# A nanobody on the strand edge of an acetyltransferase

The surface covered by this nanobody comprised an exposed β-strand, the acidic loop that follows it, and the helices on either side. It belongs to a spermine/spermidine acetyltransferase from Rhodobacterales. Nothing was measured at the bench: all structures and effects on binding were computed.

Target sequence: MALLDAALRQLSADLGDAHSAGLDALRAGLTGKIPAAYGLLALEGDLIGAALFGPLFSTVRGAAGVYVSDLWVTEAARGQGLGRTLLSEVARRAGTLWQAEWMMLAVYAHTPASRRFYERLGFEAQPQATQMRLPQPAMRRLKGEDG

Starting nanobody: QVQLVESGGGLVQAGDSLRLSCAASGRTDSILLVAWFRQAPGKEREFVAAIISSSGSTYYADSVRGRFTISKDNAKNTVNLRMNSLKSEDTAIYYCAAIVGDPGRITVVFVDDNYWGQGTQVTVSS

Co-folded model of the target and the binder:
Amino acid sequence: MALLDAALRQLSADLGDAHSAGLDALRAGLTGKIPAAYGLLALEGDLIGAALFGPLFSTVRGAAGVYVSDLWVTEAARGQGLGRTLLSEVARRAGTLWQAEWMMLAVYAHTPASRRFYERLGFEAQPQATQMRLPQPAMRRLKGEDG
Amino acid sequence: QVQLVESGGGLVQAGDSLRLSCAASGRTDSILLVAWFRQAPGKEREFVAAIISSSGSTYYADSVRGRFTISKDNAKNTVNLRMNSLKSEDTAIYYCAAIVGDPGRITVVFVDDNYWGQGTQVTVSS
Repeated sequence: MALLDAALRQLSADLGDAHSAGLDALRAGLTGKIPAAYGLLALEGDLIGAALFGPLFSTVRGAAGVYVSDLWVTEAARGQGLGRTLLSEVARRAGTLWQAEWMMLAVYAHTPASRRFYERLGFEAQPQATQMRLPQPAMRRLKGEDG
Repeated sequence: QVQLVESGGGLVQAGDSLRLSCAASGRTDSILLVAWFRQAPGKEREFVAAIISSSGSTYYADSVRGRFTISKDNAKNTVNLRMNSLKSEDTAIYYCAAIVGDPGRITVVFVDDNYWGQGTQVTVSS
């Protein structure tokens, strides 16, 4: 958790402060009795990368999977295959922990270099699927917390 | 194999300073980083500060930035946490933790797979 928090804070500095609120909530999920997410750190003398991932369960796919919510590599370490190394280790750990057999992530539309990287690894885009998000106020109402 | 022992905890008043030490033994040349965590009663364990062994780079939680300083004493194989301007919210058991690996290679580690000390109590009275 410690170095994962630090890695995500460096990413948050690149993207602004909106990420720090998500980091606090994520830390709670990582440190609970039943972790909602897992983390890997890559070190070579210093922290050079990180990955955050968690289980997915789908009856449609017939097997457990893994969702990678964050993948970060320092600018200085890019071009050395570290992203592939981190994803390979995610796959191995998720396979051991919950028998994951597939992997899923989201790529923002305005990052074509990232999309090309994932396509080279064998990821397939899923243009027929739409992600839907329920933000925190509506989530609280759905849980019955604000009447 | 690495063993960690924390020391330096105690009872202090708000505004005081305190210095915690984490003494490492065993295969200390395999330590890639040392971190401090704390756990207040009824709360989850939270990150406080970390130092990378080879580079000396430091990282801090927002709640302690500017007040706490992590440092390494190579001669004594200890990592120290100097805590200034202590507040009642800093009351907790403080743990040190270490991640080990090969410093000459890229090491990918699971964040929950740490060596941990037994903890030292810090109590800050108002």

Numbering runs sequentially along each chain and follows no antibody scheme. Target residues are labelled as such, and all others are the binder's.

In the starting model, CDR3 lay alongside the strand, with Thr107, Val109 and Val111 making backbone hydrogen bonds to target Leu43, Leu41 and Gly39, respectively. CDR2 met the loop at target Gly45 and Asp46. Each mutant was built from, and compared with, the current lead, meaning the best design up to that point.

## The strand and its adjoining loop

The first mutant was p.Ser54Gln/p.Phe110Glu. Ser54 in CDR2 had hydrogen-bonded to the backbone of target Gly45, while Phe110 in CDR3 lay against target Tyr38, Leu40, Arg93 and Leu97. Introducing the pair left predicted affinity about unchanged, and the starting design stayed. Gln54 rested on target Gly45, whose backbone now bonded to that of Ser55. Glu110 kept contact with target Leu40 and formed a salt bridge with target Arg93, which may have offset the lost aromatic packing.

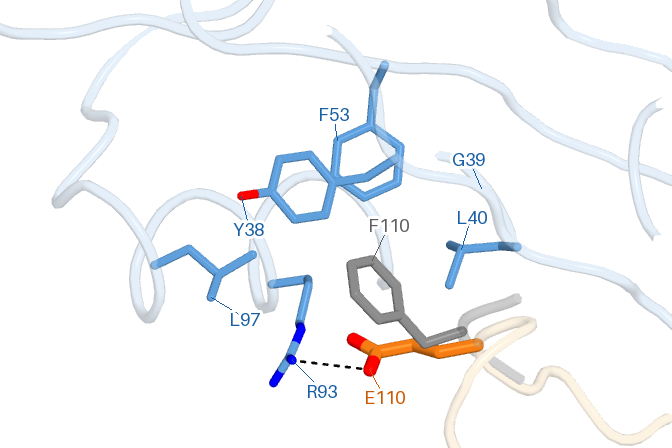
Position 110 in p.Phe110Glu, with the old side chain gray, the new one orange, and target residues including Tyr38, Leu40 and Arg93 blue. Throughout, dashed lines are the polar contacts of just the one model drawn; the description keeps to bonds found in a majority of the models.

In p.Ile106His/p.Val111Ser, two aliphatic CDR3 residues became polar. Ile106 had touched target Glu44 and Ile48, and Val111 target Leu4, Gly39 and Leu41. The modelled hold on the target was looser. The mutant could not be placed reliably, so lost hydrophobic packing is only a plausible explanation.

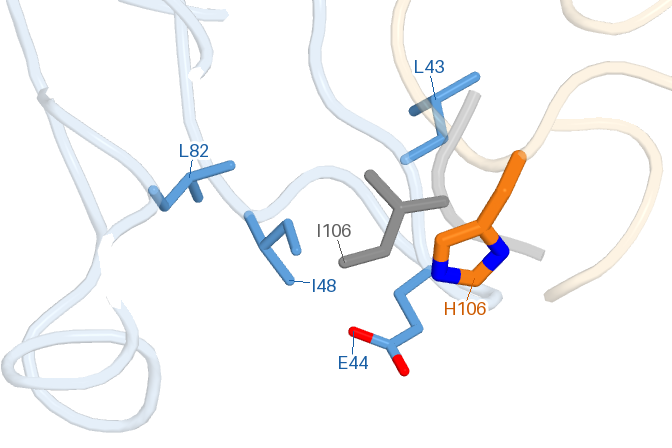
The p.Ile106His replacement beside target Leu43, Glu44, Ile48 and Leu82.

Neither residue replaced in p.Ser53Trp/p.Asp112Asn, one in CDR2 and one in CDR3, had made lasting contact with the target. This variant was expected to keep roughly the affinity of the current lead and was not adopted. Trp53 found no partner. Asn112 met target Tyr38 and hydrogen-bonded to the backbone of target Gly39, but these new contacts brought no evident net benefit.

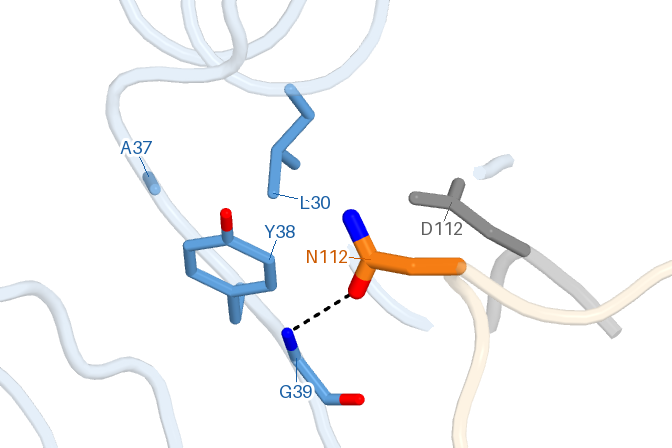
The p.Asp112Asn replacement near target Ala37, Tyr38 and Gly39.

The CDR2 mutant p.Ile52Leu/p.Ser54Ala altered the isoleucine resting on target Asp46 and the serine bonded to target Gly45. It was predicted to leave binding much as it was, and the lead stood. Leu52 still reached target Asp46, and Ala54 lay against target Gly45 without the hydrogen bond, suggesting that this bond was dispensable.

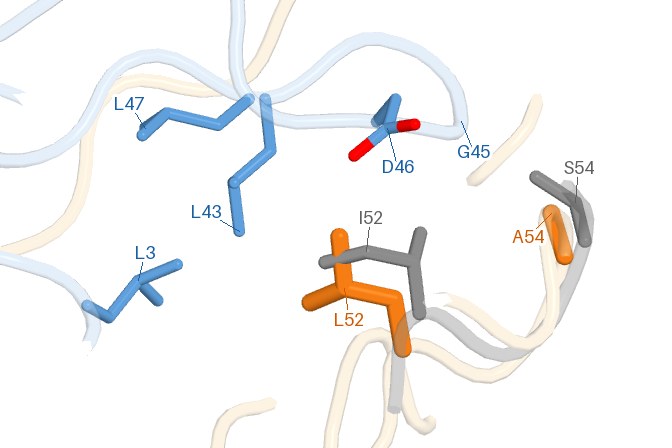
The p.Ile52Leu/p.Ser54Ala pair with target Leu43, Gly45 and Asp46.

## CDR1, CDR2 and the rim of the interface

Next came p.Leu33Ile/p.Asp112Asn. Leu33 in CDR1 had only grazed target Leu3 and Leu43, and Asp112 had no stable partner. Introducing these replacements increased predicted affinity, and the mutant became the current lead. Ile33 settled against both leucines, while Asn112 again engaged target Tyr38 and Gly39. The β-branched isoleucine may have fitted this hydrophobic patch better. Asn112 had brought no gain alongside Trp53, but neither replacement was tried alone, so the credit belongs to the pair.

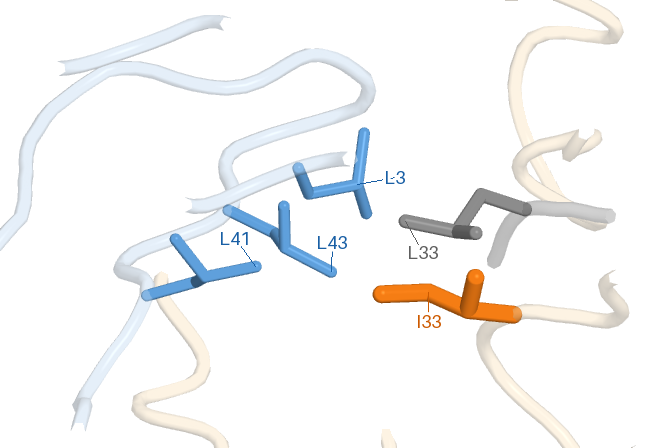
The p.Leu33Ile replacement among target Leu3, Leu41 and Leu43.

With p.Ala50Val/p.Ser55Leu, two small CDR2 residues grew. Ala50 had lacked a consistent contact, whereas Ser55 in the current lead bonded to the backbone of target Gly45 and touched target Asp46. The computed effect was a looser hold. Val50 reached target Ala6, but Leu55 merely brushed target Asp46, and salt bridges from Asp62 to target Arg9 and from Asp113 to target Arg93 disappeared. The added bulk probably shifted the whole binder.

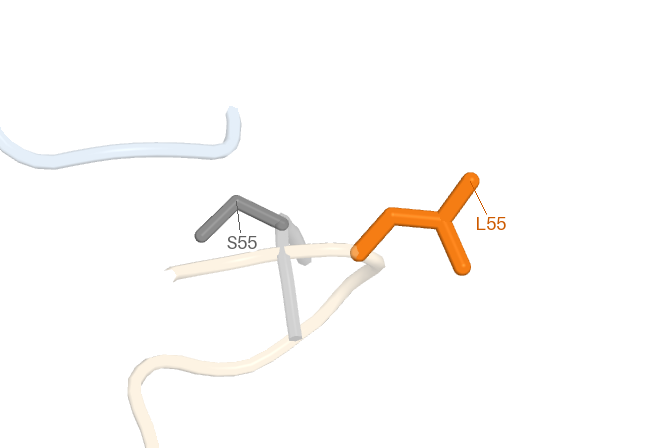
The p.Ser55Leu replacement, with the old binder laid onto the new pose and no target residue near enough to draw.

Before p.Leu32Phe/p.Arg105Tyr, Leu32 in CDR1 leaned on target Leu43, and Arg105 in CDR3 made a salt bridge with target Glu44 and a hydrogen bond to target Gln80. The variant was expected to lose affinity. Phe32 retained its neighbour, but Tyr105 only skimmed target Leu43 and Glu44, and Ile33 lost target Leu43. Removing a positive charge beside the acidic loop was a likely cost, though crowding by Phe32 may have contributed.

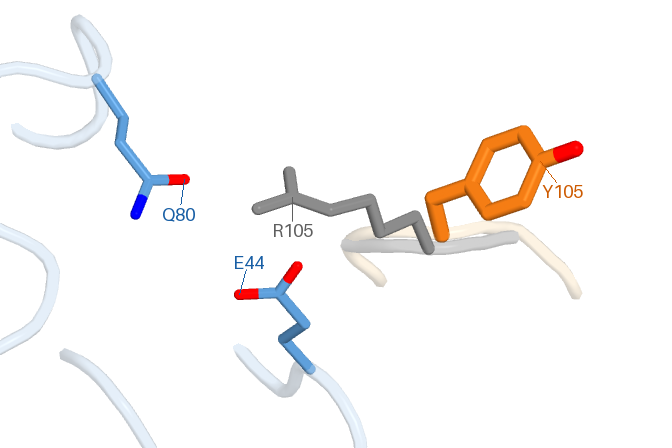
The p.Arg105Tyr replacement with target Glu44 and Gln80.

The mutant p.Ser57Asn/p.Tyr59His changed a CDR2 serine hydrogen-bonded to target Asp46 and a tyrosine lying against target Leu3 and Ala6. It was predicted to weaken binding. Asn57 had no lasting contact, His59 met target Gln10 instead, and framework Asp62 lost its salt bridge with target Arg9. CDR2 seemed to have lost purchase on both loop and helix.

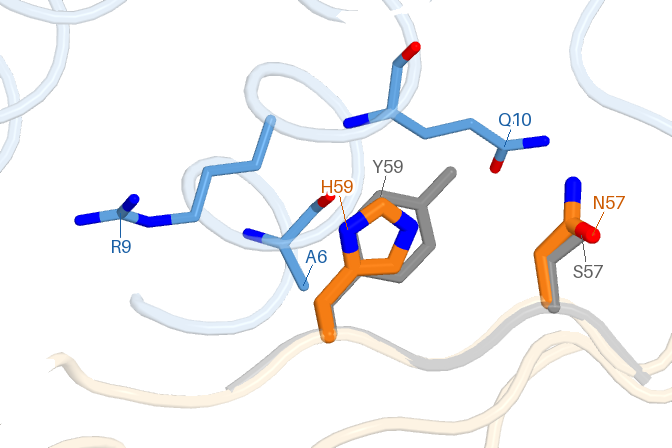
The p.Ser57Asn/p.Tyr59His pair near target Ala6, Arg9 and Gln10, with the old binder laid onto the new pose.

In p.Leu32Gln/p.Asp102Glu, the leucine on target Leu43 was replaced together with a CDR3 aspartate that had no regular partner. Introducing them increased computed affinity, and both were carried forward. Gln32 only brushed target Leu43, and Glu102 remained unengaged. Ile52 gained contact with target Leu43, but Ser54, Tyr59 and Val108 all gave up interactions. The contacts do not explain this improvement.

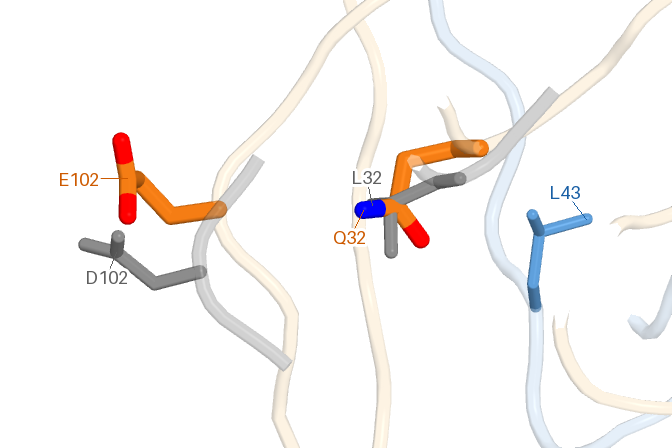
The p.Leu32Gln/p.Asp102Glu pair with target Leu43.

## The CDR3 side chains along the strand

The mutant p.Ser53Trp/p.Phe110Ser altered the unengaged Ser53 and the ring that now lay among target Tyr38, Leu40, Phe53, Arg93 and Leu97. Its predicted hold was looser. Trp53 again found no partner, and Ser110 scarcely reached target Gly39, Leu40 and Arg93. The likelier cause lay at position 110, where serine supplied neither phenylalanine's packing nor the salt bridge that glutamate had offered.

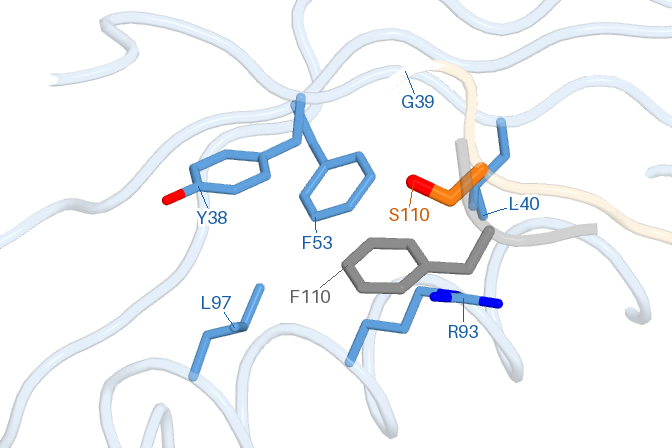
The p.Phe110Ser replacement amid target Tyr38, Leu40, Phe53, Arg93 and Leu97.

Before p.Tyr59Lys/p.Val111Ala, Tyr59 touched target Gln10 and bonded to the backbone of target Leu47, while Val111 sat against target Leu4, Gly39 and Leu41. This variant was expected to lose a great deal of affinity. Lys59 kept only target Gln10. Ala111 preserved its backbone bond but no longer reached target Leu41. Either loss could have mattered, and keeping that backbone bond was apparently not enough.

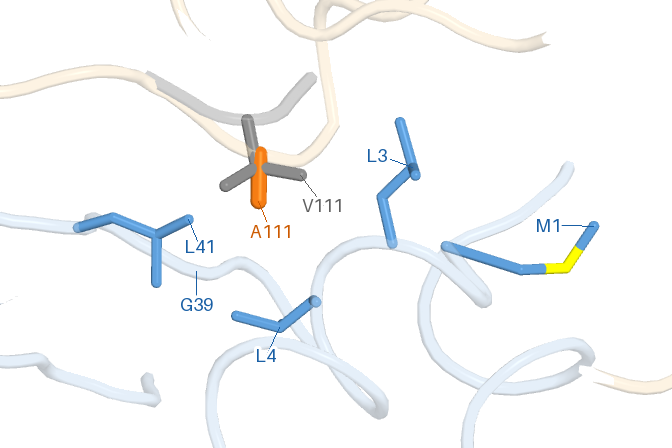
The p.Val111Ala replacement near target Leu4, Gly39 and Leu41.

Two acids entered CDR3 in p.Val108Asp/p.Phe110Glu. Val108 had rested on target Leu40 and Glu89, and Phe110 on the patch around target Tyr38 and Leu40. Binding was predicted to weaken greatly, and no dependable pose emerged. Because Glu110 had been tolerated in an earlier background, suspicion falls on Asp108 near the acidic target Glu89, or on the combined cost of burying two charges.

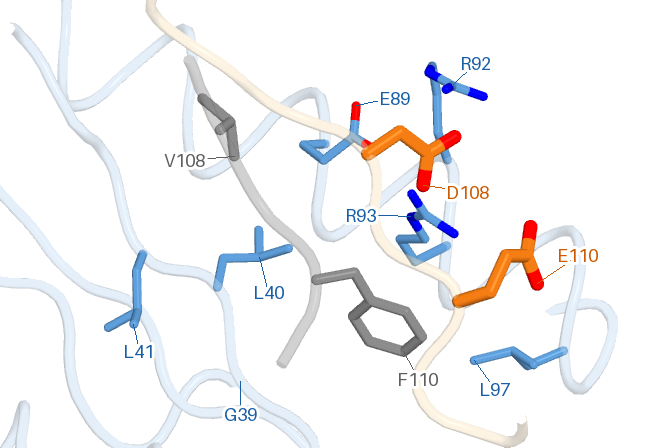
The p.Val108Asp/p.Phe110Glu variant laid onto the earlier design's pose, with target Leu40, Glu89 and Arg93.

In p.Ala35Gln/p.Asn112Lys, the CDR1 alanine had contacted target Leu3, and the asparagine had touched target Tyr38 while bonding to the backbone of target Ala37 and Gly39. Introducing the longer side chains decreased modelled affinity. Gln35 only grazed target Met1, and Lys112 target Pro35. Lysine probably could not reproduce the short amide's hydrogen bonds, and glutamine may have been too large for alanine's place.

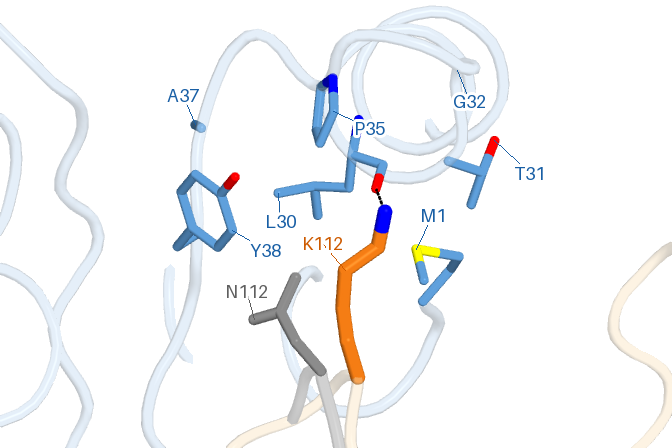
The p.Asn112Lys replacement with target Pro35, Ala37 and Tyr38.

The mutant p.Val108Ile/p.Phe110Leu changed the valine on target Leu40 and Glu89 and the ring on target Tyr38, Leu40, Phe53, Arg93 and Leu97. The predicted hold was tighter, making this the current lead. Ile108 added contacts with target Ala42 and Leu86, while Leu110 kept target Tyr38, Leu40 and Phe53. Isoleucine's extra carbon plausibly filled spare room as leucine preserved the central packing, although their contributions were not separated.

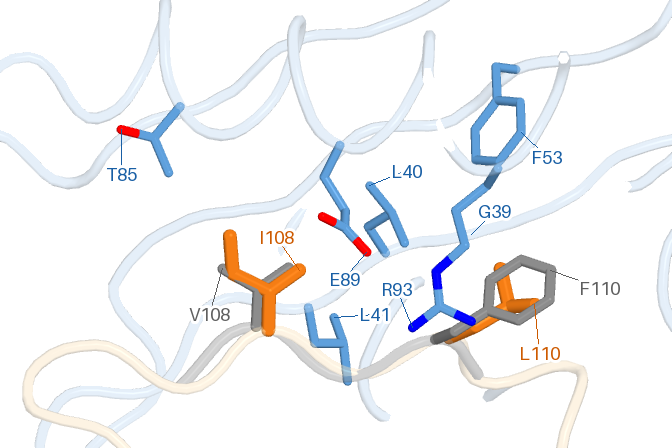
The p.Val108Ile/p.Phe110Leu pair with target Leu40, Phe53, Glu89 and Arg93.

Then p.Ile108Gly/p.Leu110Phe exchanged the isoleucine among target Leu40, Ala42, Leu86 and Glu89, along with the leucine on target Tyr38, Leu40 and Phe53. The variant was expected to lose affinity heavily. Gly108 made only glancing contact with the strand, and Phe110 met target Tyr38, Phe53 and Arg93. Since phenylalanine had served in earlier leads, glycine was the likelier cause, leaving a gap and making the paired backbone more flexible.

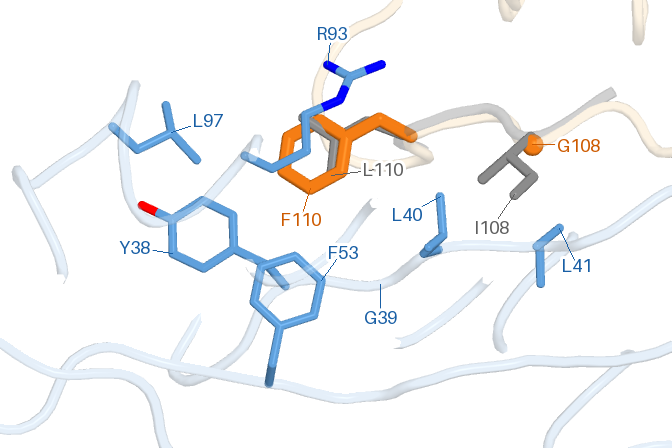
The p.Ile108Gly/p.Leu110Phe pair beside target Tyr38, Leu40, Phe53 and Arg93.

In p.Ala50Asn/p.Ile108Glu, the same isoleucine was replaced along with a CDR2 alanine that just reached target Leu3. The calculation predicted much weaker binding. Asn50 had no stable partner. Glu108 gained a hydrogen bond involving backbone with target Arg93, but it lost target Leu40 and Leu86 and sat close to target Glu89. Charge repulsion and lost packing would fit both this result and the earlier one with Asp108.

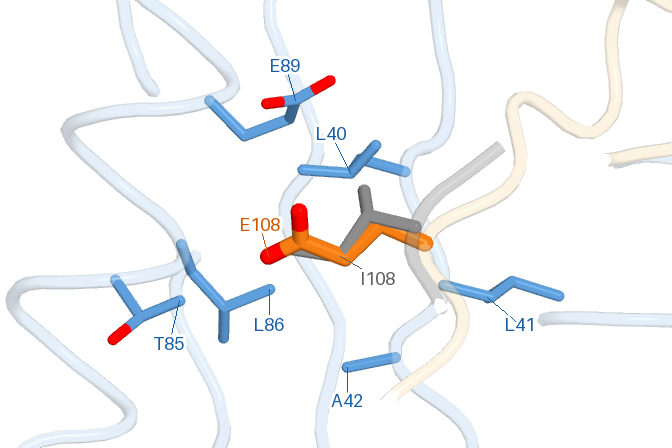
The p.Ile108Glu replacement among target Leu40, Ala42, Leu86 and Glu89.

## The acidic loop and the target's N-terminus

The mutant p.Ser57Ile/p.Tyr59Phe removed two CDR2 hydroxyls. Ser57 had bonded to target Asp46, and Tyr59 had touched target Leu3 and bonded to the backbone of target Leu47. Introducing the pair left predicted affinity about the same, so the lead was retained. Ile57 rested on target Asp46, while Phe59 only brushed target Gln10 and Leu47. Neither hydrogen bond appeared essential, perhaps because the new packing compensated.

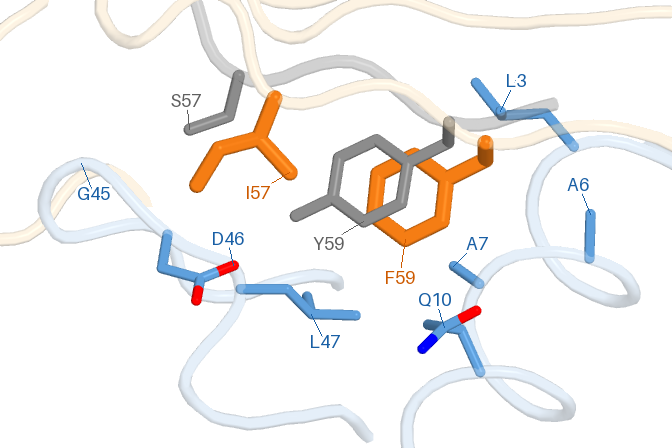
The p.Ser57Ile/p.Tyr59Phe pair with target Leu3, Gln10, Asp46 and Leu47.

In p.Ser57Asn/p.Val111Asp, that serine changed together with the valine that lay on target Gly39 and Leu41 and paired with the glycine's backbone. The modelled hold was far looser. Asn57 bonded to the backbone of target Gly45 instead of to target Asp46. Asp111 left the strand for target Met1, while Ile108 lost target Leu86 and Asn112 its bond to target Ala37. A charge at this hydrophobic site probably unsettled CDR3, though Asn57 may have shared the blame.

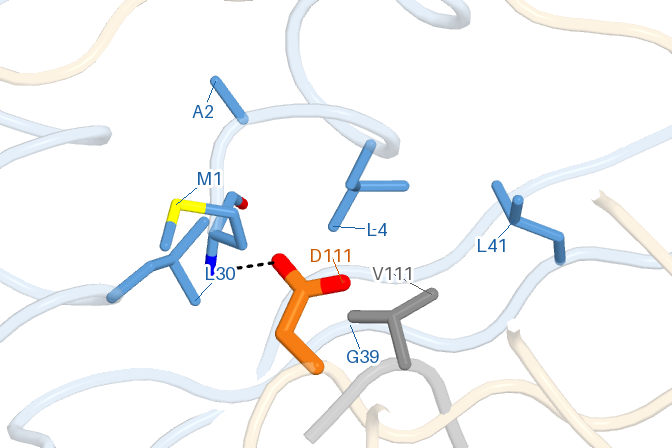
The p.Val111Asp replacement near target Met1, Leu4, Gly39 and Leu41.

## The whole interface

The best design overall carried p.Leu32Gln/p.Leu33Ile/p.Asp102Glu/p.Val108Ile/p.Phe110Leu/p.Asp112Asn. It was predicted to bind far better than the starting nanobody, with moderate confidence in the modelled interface.

Final nanobody: QVQLVESGGGLVQAGDSLRLSCAASGRTDSIQIVAWFRQAPGKEREFVAAIISSSGSTYYADSVRGRFTISKDNAKNTVNLRMNSLKSEDTAIYYCAAIVGEPGRITIVLVNDNYWGQGTQVTVSS

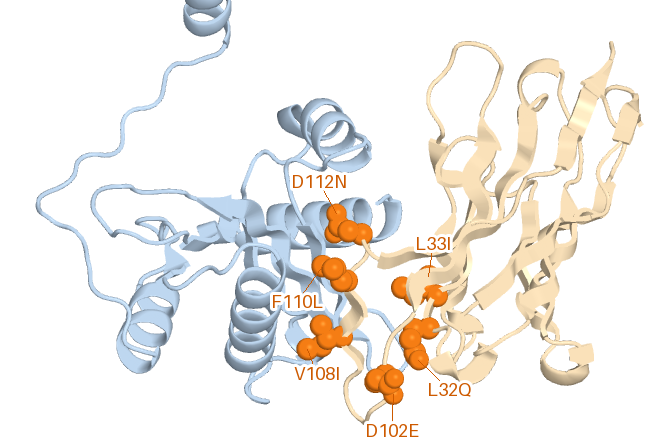
The final complex, with the target pale blue, the binder pale orange and side chains that differ from the start as orange spheres.

The predictions favor a CDR3 that pairs with the target strand through the backbone of residues 107, 109 and 111 and covers it with hydrophobic side chains. The preferred combination was isoleucine at 108, leucine at 110 and valine at 111, flanked by Ile106 against target Ile48, Arg105 beside target Glu44, and Asn112 bonding to the target backbone.

Around this core, they favor Ile33 against target Leu3 and Leu43, an aliphatic residue at 52, and small residues at 35, 50 and 55. Position 54 was permissive, and positions 57 and 59 accepted either serine with tyrosine or isoleucine with phenylalanine.

Because replacements came in pairs, these individual preferences remain inferences. The largest predicted losses accompanied an acid or glycine at 108 and alanine or aspartate at 111, making these the first choices to avoid, followed by serine at 110, lysine at 112 and loss of the positive charge at 105.